Substitutions in a Minibinder Directed at Acylphosphatase

The target was an acylphosphatase from Pseudomonadota.

Target sequence: MAGLEPVCRRCIVTGRVQGVSFRAYTRAEALRLGLRGHARNLPDGSVEVLACGEAQAVEALCRWLWQGSPASRVEAVRMEDGAGVVAPPGFSIG

Starting minibinder sequence: QNEDDPLAELYRGITPEEMRAAYRFMEEAIAEALRRGEAGGRFLDDDEQDRIAERVFDDFVRSRA

Modelled complex:
Amino acid sequence: MAGLEPVCRRCIVTGRVQGVSFRAYTRAEALRLGLRGHARNLPDGSVEVLACGEAQAVEALCRWLWQGSPASRVEAVRMEDGAGVVAPPGFSIG
Amino acid sequence: QNEDDPLAELYRGITPEEMRAAYRFMEEAIAEALRRGEAGGRFLDDDEQDRIAERVFDDFVRSRA
Repeated sequence: MAGLEPVCRRCIVTGRVQGVSFRAYTRAEALRLGLRGHARNLPDGSVEVLACGEAQAVEALCRWLWQGSPASRVEAVRMEDGAGVVAPPGFSIG
Repeated sequence: QNEDDPLAELYRGITPEEMRAAYRFMEEAIAEALRRGEAGGRFLDDDEQDRIAERVFDDFVRSRA
């Protein structure tokens, strides 16, 4: 058993993901799943998603990112380990 | 426990049907804002669209309490 430690995952989402409310939909999903973190637009046109919480919920959000918002067109989701990250309560947009 | 967010319990109680309704409200609000901006010669930027959708979602969640 892995204990009670929350997991964190950092995802870089590429495609048509800025200007399409992607961050707001990501936030809604993350909050429903009980996750903390953020969705931030990056200068190269991608969106950084940090998600921390129960492992299965983090996995569910990462699967959802491939769908994205209704107007988005996600081309790739690159997953990175989020070890050592401390996320404050809530899920923010940046 | 991760119960520090005052809205956390409200978010966790959302059913799939309620979540679809929330998405519908978010889509309608964005569409209305875009139409109003276009009619007024203004365009919504990315941050403004996300803020509208974020506010609509939170209002929906609060209305269930």

All structures and changes in binding described here were computed predictions, and none was measured in the laboratory.

(1) The p.Asp5Asn mutant ranked about level with the starting design, which remained the template. In the binder's first helix, Asp5 had only grazed target Gly90, and its uncharged counterpart made similarly slight contact with target Leu31. A hydrogen bond also appeared between binder Gln49 and target Ser21, without evident benefit.

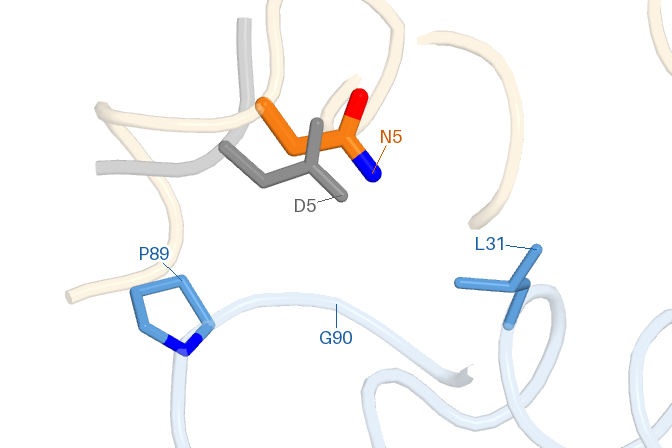
The p.Asp5Asn substitution, with the old side chain in gray, the new one in orange and target Leu31, Pro89 and Gly90 in blue. In every panel, a dashed line is a polar contact in that particular model; the text goes by what most predictions agree on, which may be fewer bonds.

(2) With p.Asp50Asn, predicted affinity rose, and the mutant became the template. Asp50, in the binder's third helix, had lain against target Ser21, Arg23, Ala24 and Ile93, forming hydrogen bonds to the backbone of Arg23 and Ala24 and a salt bridge with Arg23. Asparagine kept the backbone bonds but gave up the salt bridge and, in this model, the Ile93 contact. One possible reading is that a neutral amide satisfied the target backbone while costing less to withdraw from water than a carboxylate.

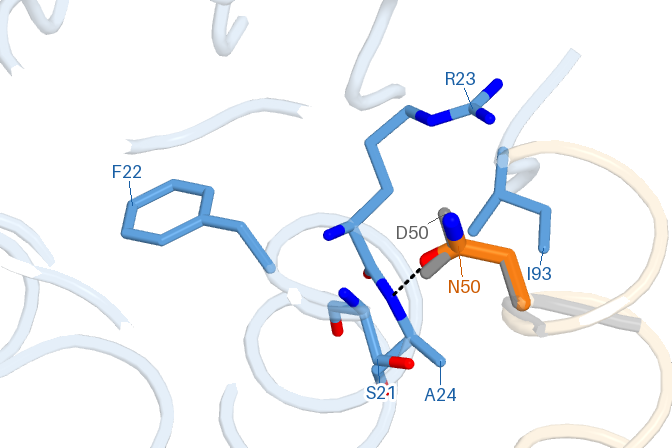
The p.Asp50Asn substitution beside target Ser21, Phe22, Arg23, Ala24 and Ile93.

(3) Predicted binding was essentially unchanged by p.Tyr11Ala, and the template was retained. Alanine at this position in the first helix rested on target Leu31 as tyrosine had, suggesting that the aromatic ring was dispensable. The backbone of binder Gln1 gained a hydrogen bond to target Arg36, as did binder Asn2.

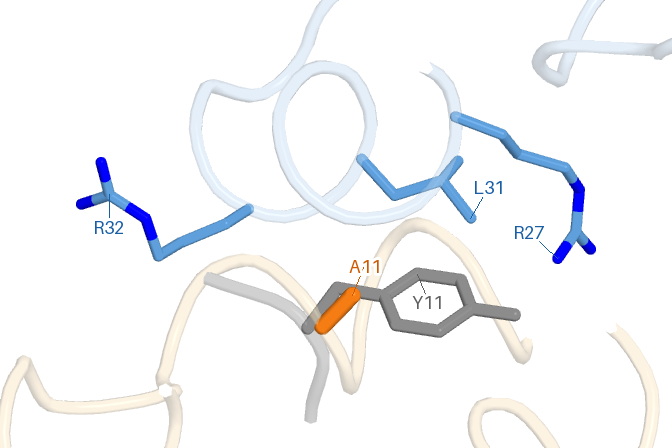
The p.Tyr11Ala substitution with target Arg27, Leu31 and Arg32.

(4) The p.Ile14Trp mutant came out behind in the prediction and was set aside. Both isoleucine and tryptophan, in the loop between the binder's first and second helices, lay against target Arg32. Elsewhere, binder Met19 and Tyr23 lost their packing against target Glu29, while binder Met26 gained contact with target Ala24. The bulky indole may have shifted the way the second helix sat on the target.

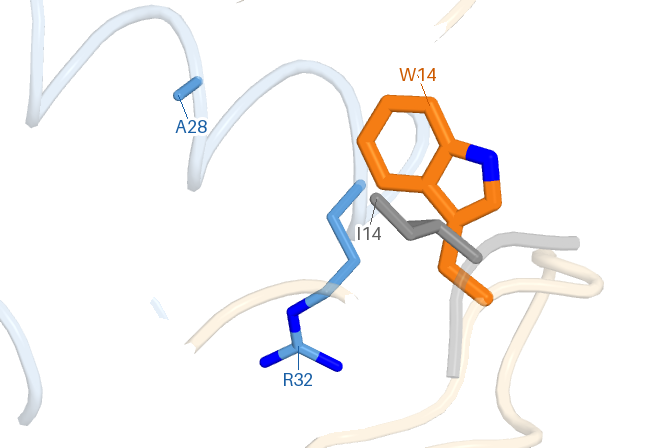
The p.Ile14Trp substitution near target Ala28 and Arg32.

(5) The combination p.Ile30Ser + p.Ala53Phe + p.Glu54Gln was computed to be unfavorable and was not carried forward. In the second helix, Ser30 lost the faint contact that isoleucine had made with target Ser21 and Tyr25. In the third, Phe53 packed against those same residues, whereas alanine had merely brushed target Ala24. Binder Gln54 stayed against target Arg27 and Ile93 but, being neutral, lost the salt bridge to Arg27. Binder Tyr11 and Phe57 gained packing, while binder Met19 and Tyr23 lost theirs against target Glu29. Added nonpolar contact thus did not ensure a better prediction, although no single substitution could be blamed.

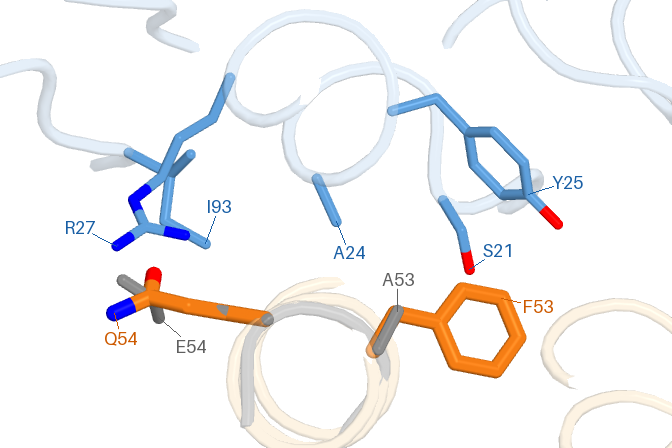
The p.Ala53Phe + p.Glu54Gln substitutions with target Ser21, Ala24, Tyr25, Arg27 and Ile93.

(6) Introducing p.Pro16Asp made no appreciable difference to the ranking, so the template stood. Proline, in the second helix, had no persistent partner on the target, whereas aspartate formed a salt bridge with target Arg32. Hydrogen bonds also arose between the backbone of binder Ile14 and that arginine, and between binder Asn2 and the backbone of target Gly90. Competition from water may have left these polar contacts with little net value.

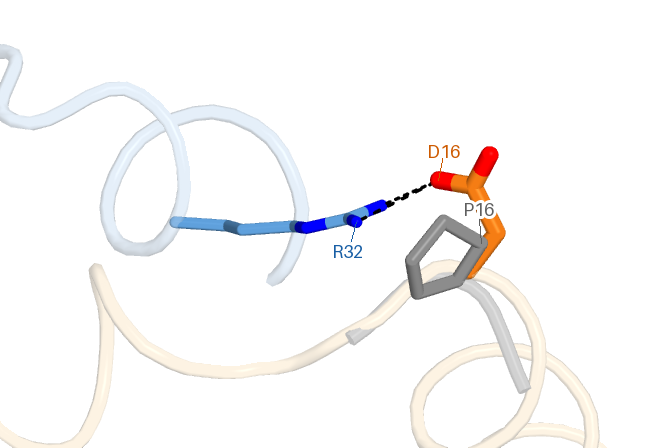
The p.Pro16Asp substitution and target Arg32.

(7) The p.Tyr11Ala + p.Tyr23Phe + p.Glu54Thr mutant ranked higher and became the template, with Asn50 retained. In the second helix, Tyr23 had lain against target Tyr25 and Glu29 and hydrogen bonded to the latter. Phenylalanine, lacking the hydroxyl, packed against target Tyr25 and Trp64, a plausible setting for a nonpolar ring. Binder Thr54 still touched target Arg27 but lost the salt bridge and the contact with target Ile93. Binder Ala11 remained on target Leu31, and binder Met26 gained packing against target Ala24. Since p.Tyr11Ala had been neutral alone, the gain probably involved position 23, position 54 or both, but their effects were not separated.

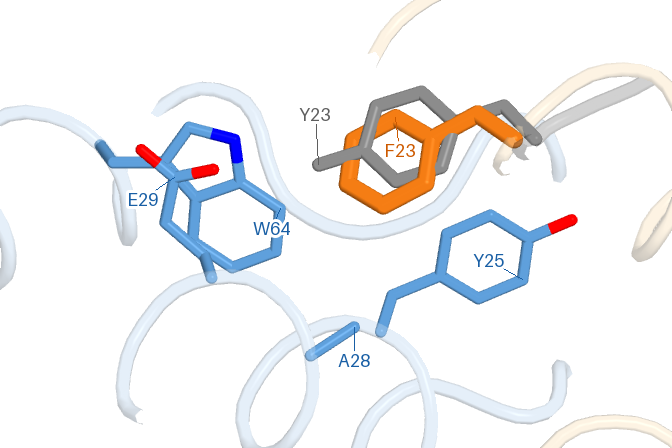
The p.Tyr23Phe substitution among target Tyr25, Ala28, Glu29 and Trp64.

(8) Predicted affinity held steady with p.Ile14Leu, which was not adopted. Unlike isoleucine, leucine in this loop made no lasting contact with target Arg32, and binder Met19 no longer packed against target Glu29. Neither contact appeared essential, so the loss of the Met19 contact alone was unlikely to explain the earlier result with tryptophan.

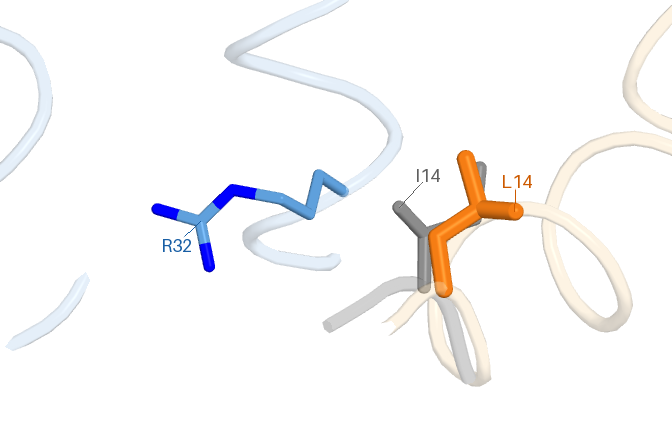
The p.Ile14Leu substitution shown with target Arg32.

(9) The substitution p.Ile30His was predicted to diminish binding, and the template kept isoleucine. From the second helix, Ile30 had lightly touched target Ser21 and Tyr25; histidine grazed only Ser21, and the hydrogen bond from binder Gln49 to that serine disappeared. The polar ring may have fitted poorly here, but such small contact changes did not clearly account for the decline.

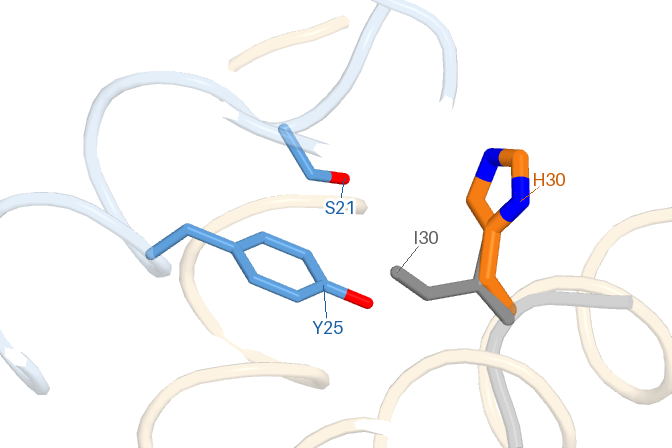
The p.Ile30His substitution near target Ser21 and Tyr25.

(10) Predicted affinity fell with p.Arg12Leu + p.Met19Leu + p.Met26Phe, and the mutant was discarded. Arg12, in the first helix, had rested on target Gly34, whereas leucine only skimmed the target from Leu31 to Gly34. In the second helix, Met19 had spanned target Ala28, Glu29 and Arg32, of which leucine reached only Ala28. Binder Phe26 kept target Tyr25 but exchanged Ala24 for Ser21. Binder Phe23 also parted from target Trp64, and the backbone of binder Glu27 lost its hydrogen bond to target Tyr25; new packing by binder Asp5 and Phe57 did not compensate. Flexible methionines may follow this surface better than branched or rigid side chains, though none of the substitutions was examined alone.

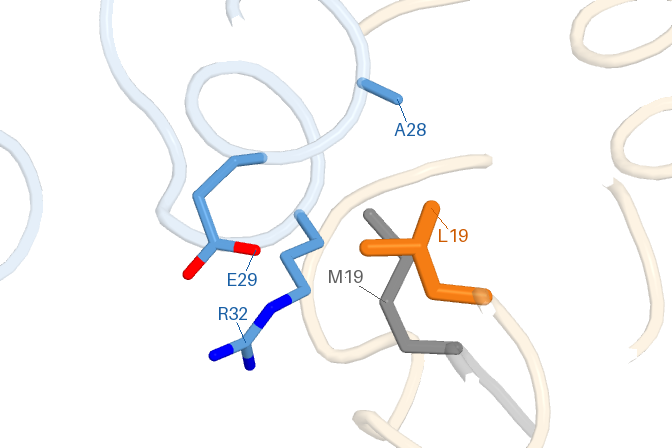
The p.Met19Leu substitution with target Ala28, Glu29 and Arg32.

(11) The p.Ile14Leu + p.Pro16Asp + p.Asn50Asp mutant came out roughly even with the template and did not replace it. Binder Leu14 this time lay against target Arg32, with which binder Asp16 again formed a salt bridge. Restoring Asp50 recovered the salt bridge to target Arg23 and preserved the bond to the Ala24 backbone, but sacrificed the Arg23 backbone bond and the packing against target Ser21. Binder Asp46 gained contact with target Gln18, and binder Met19 lost target Glu29. The earlier advantage of asparagine may therefore have depended on context or been offset by the accompanying substitutions.

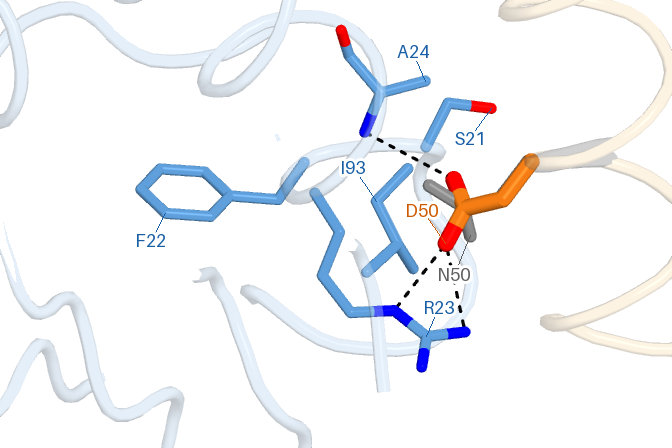
The p.Asn50Asp substitution beside target Ser21, Phe22, Arg23, Ala24 and Ile93.

(12) Together, p.Asp4Glu + p.Asp5Arg + p.Glu18Gln were computed to be neutral and were not kept. In the first helix, Asp4 had brushed target Pro89, and Asp5 both Pro89 and Gly90; their replacements had no stable contact. Position 18, in the second helix, engaged the target in neither form. Even a charge reversal was tolerated at this fringe of the interface.

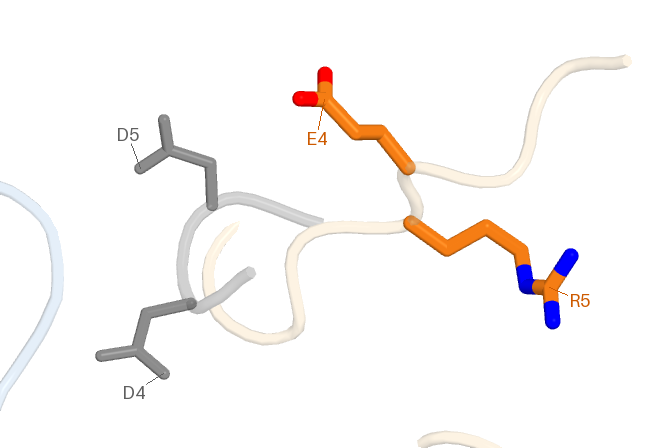
The p.Asp4Glu + p.Asp5Arg substitutions, with the old binder laid onto the new pose and no target residue near enough to draw.

(13) The ranking scarcely moved with p.Asn2Pro, leaving the template as it was. Neither residue held a contact with the target, although binder Asp5 settled against target Gly90. Proline is often accommodated at the very start of a helix, which may explain its tolerance here.

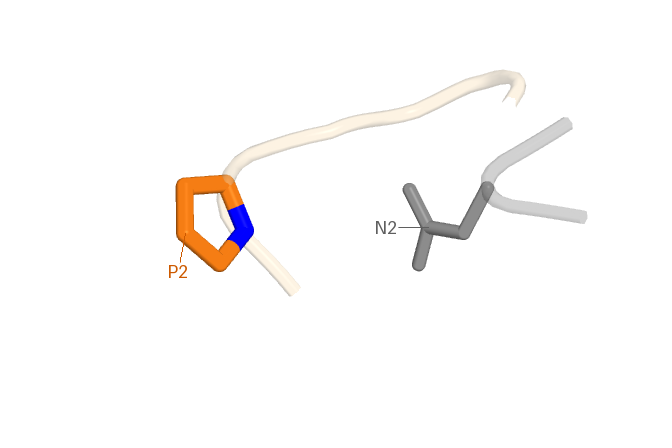
The p.Asn2Pro substitution, with the old binder superimposed on the new pose and no target residue within drawing range.

(14) For p.Leu34Glu, predicted binding stayed about the same, and leucine was retained. This position in the second helix formed no consistent contact with either side chain, so the added negative charge presumably had no target partner to attract or repel.

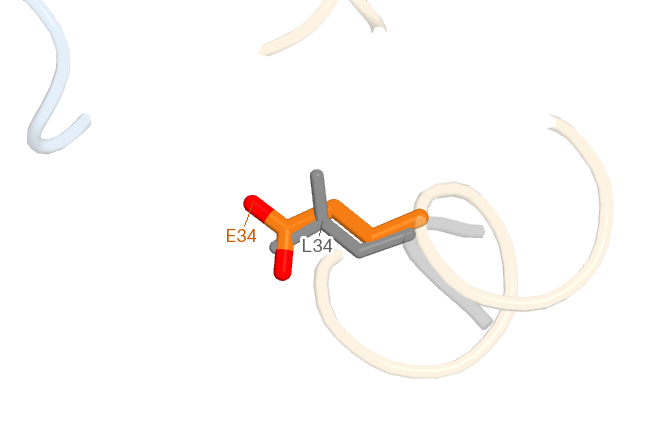
The p.Leu34Glu substitution, with no target residue close enough to be shown.

(15) The p.Asp46Gly + p.Asn50Thr + p.Asp58Gln mutant ranked far lower and was rejected. All of these positions lay in the third helix. Asp46 had packed against target Gly19, hydrogen bonded to its backbone and to target Asn41, and formed a salt bridge with target Arg23; glycine kept only a glancing contact with Gly19. Binder Thr50 retained target Ile93 but lost the packing against Ser21, Arg23 and Ala24, along with the backbone hydrogen bonds. Binder Gln58 lost the salt bridge to target Arg27. In addition, binder Met26 and Thr54 came away from target Ala24 and Arg27, respectively. Dismantling this polar network probably caused the large decline, though each substitution's share remained unknown.

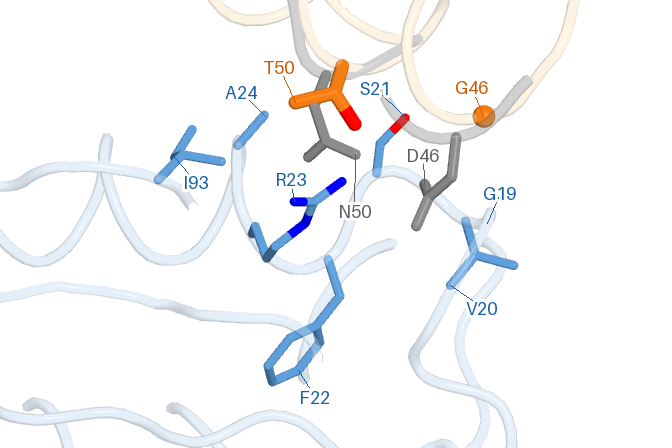
The p.Asp46Gly + p.Asn50Thr substitutions with target Gly19, Val20, Ser21, Phe22, Arg23, Ala24 and Ile93.

(16) No clear change in predicted affinity followed p.Ile30Val, and the template was kept. The shorter side chain still grazed target Ser21 but no longer reached Tyr25, and binder Gln49 lost its hydrogen bond to Ser21. Histidine had produced the same contact changes yet ranked lower, suggesting that its shape or polarity mattered more than the missing bond.

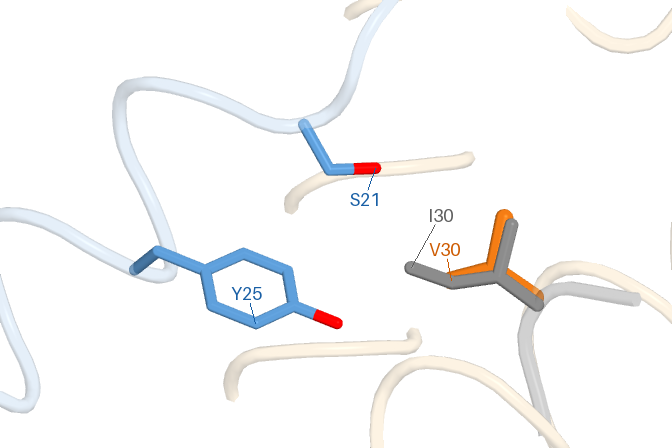
The p.Ile30Val substitution near target Ser21 and Tyr25.

(17) The p.Gln49Lys mutant ranked on a par with the template and was not taken up. In the third helix, glutamine's hydrogen bond to target Ser21 gave way to one from lysine to the backbone of target Gly19. Binder Asp46 gained a bond to the backbone of target Val20, and binder Asp5 packed against target Gly90. The alternative polar arrangements appeared to be of similar value.

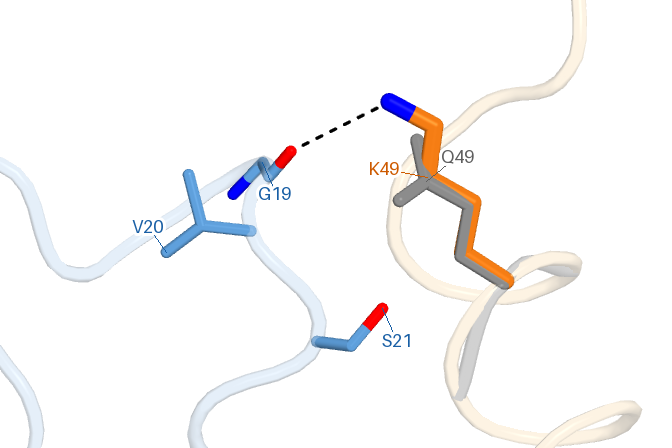
The p.Gln49Lys substitution with target Gly19, Val20 and Ser21.

The best design overall was mutant 7, which carried p.Tyr11Ala + p.Tyr23Phe + p.Asp50Asn + p.Glu54Thr relative to the start. It ranked far higher than the starting design, and its interface was predicted with confidence.

Final minibinder sequence: QNEDDPLAELARGITPEEMRAAFRFMEEAIAEALRRGEAGGRFLDDDEQNRIATRVFDDFVRSRA

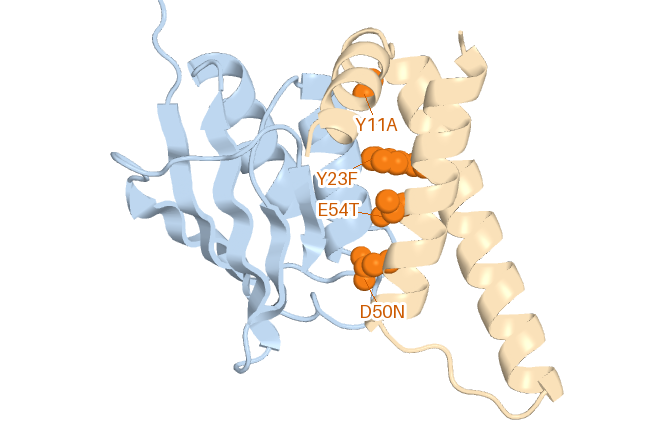
The whole final complex, with the target in pale blue, the binder in pale orange and the side chains that differ from the start as orange spheres.

Against this target, the predictions favored a polar third helix beside a largely nonpolar patch on the second. Binder Asp46 and Asn50 offered short side chains that hydrogen bonded to the target backbone at Gly19, Arg23 and Ala24. Binder Asp46 and Asp47 paired with target Arg23, and binder Asp58 with target Arg27. At position 50, asparagine came out ahead when compared alone, although aspartate was tolerated in combination.

For packing, the favored design placed flexible Met19 and Met26 and aromatic Phe23 and Phe57 along the target helix from Ala24 to Arg32, with Phe23 also reaching target Trp64. Alanine sufficed at binder position 11, threonine served at 54, and aliphatic side chains suited 14 and 30.

The predictions argued against tryptophan at binder position 14, histidine at 30, and the combinations that replaced the methionines or introduced Ser30 with Phe53 and Gln54. Changes near the binder's amino terminus and an added salt bridge to target Arg32 offered little. The change most strongly disfavored was the joint removal of the hydrogen bonds and salt bridges made by binder positions 46, 50 and 58.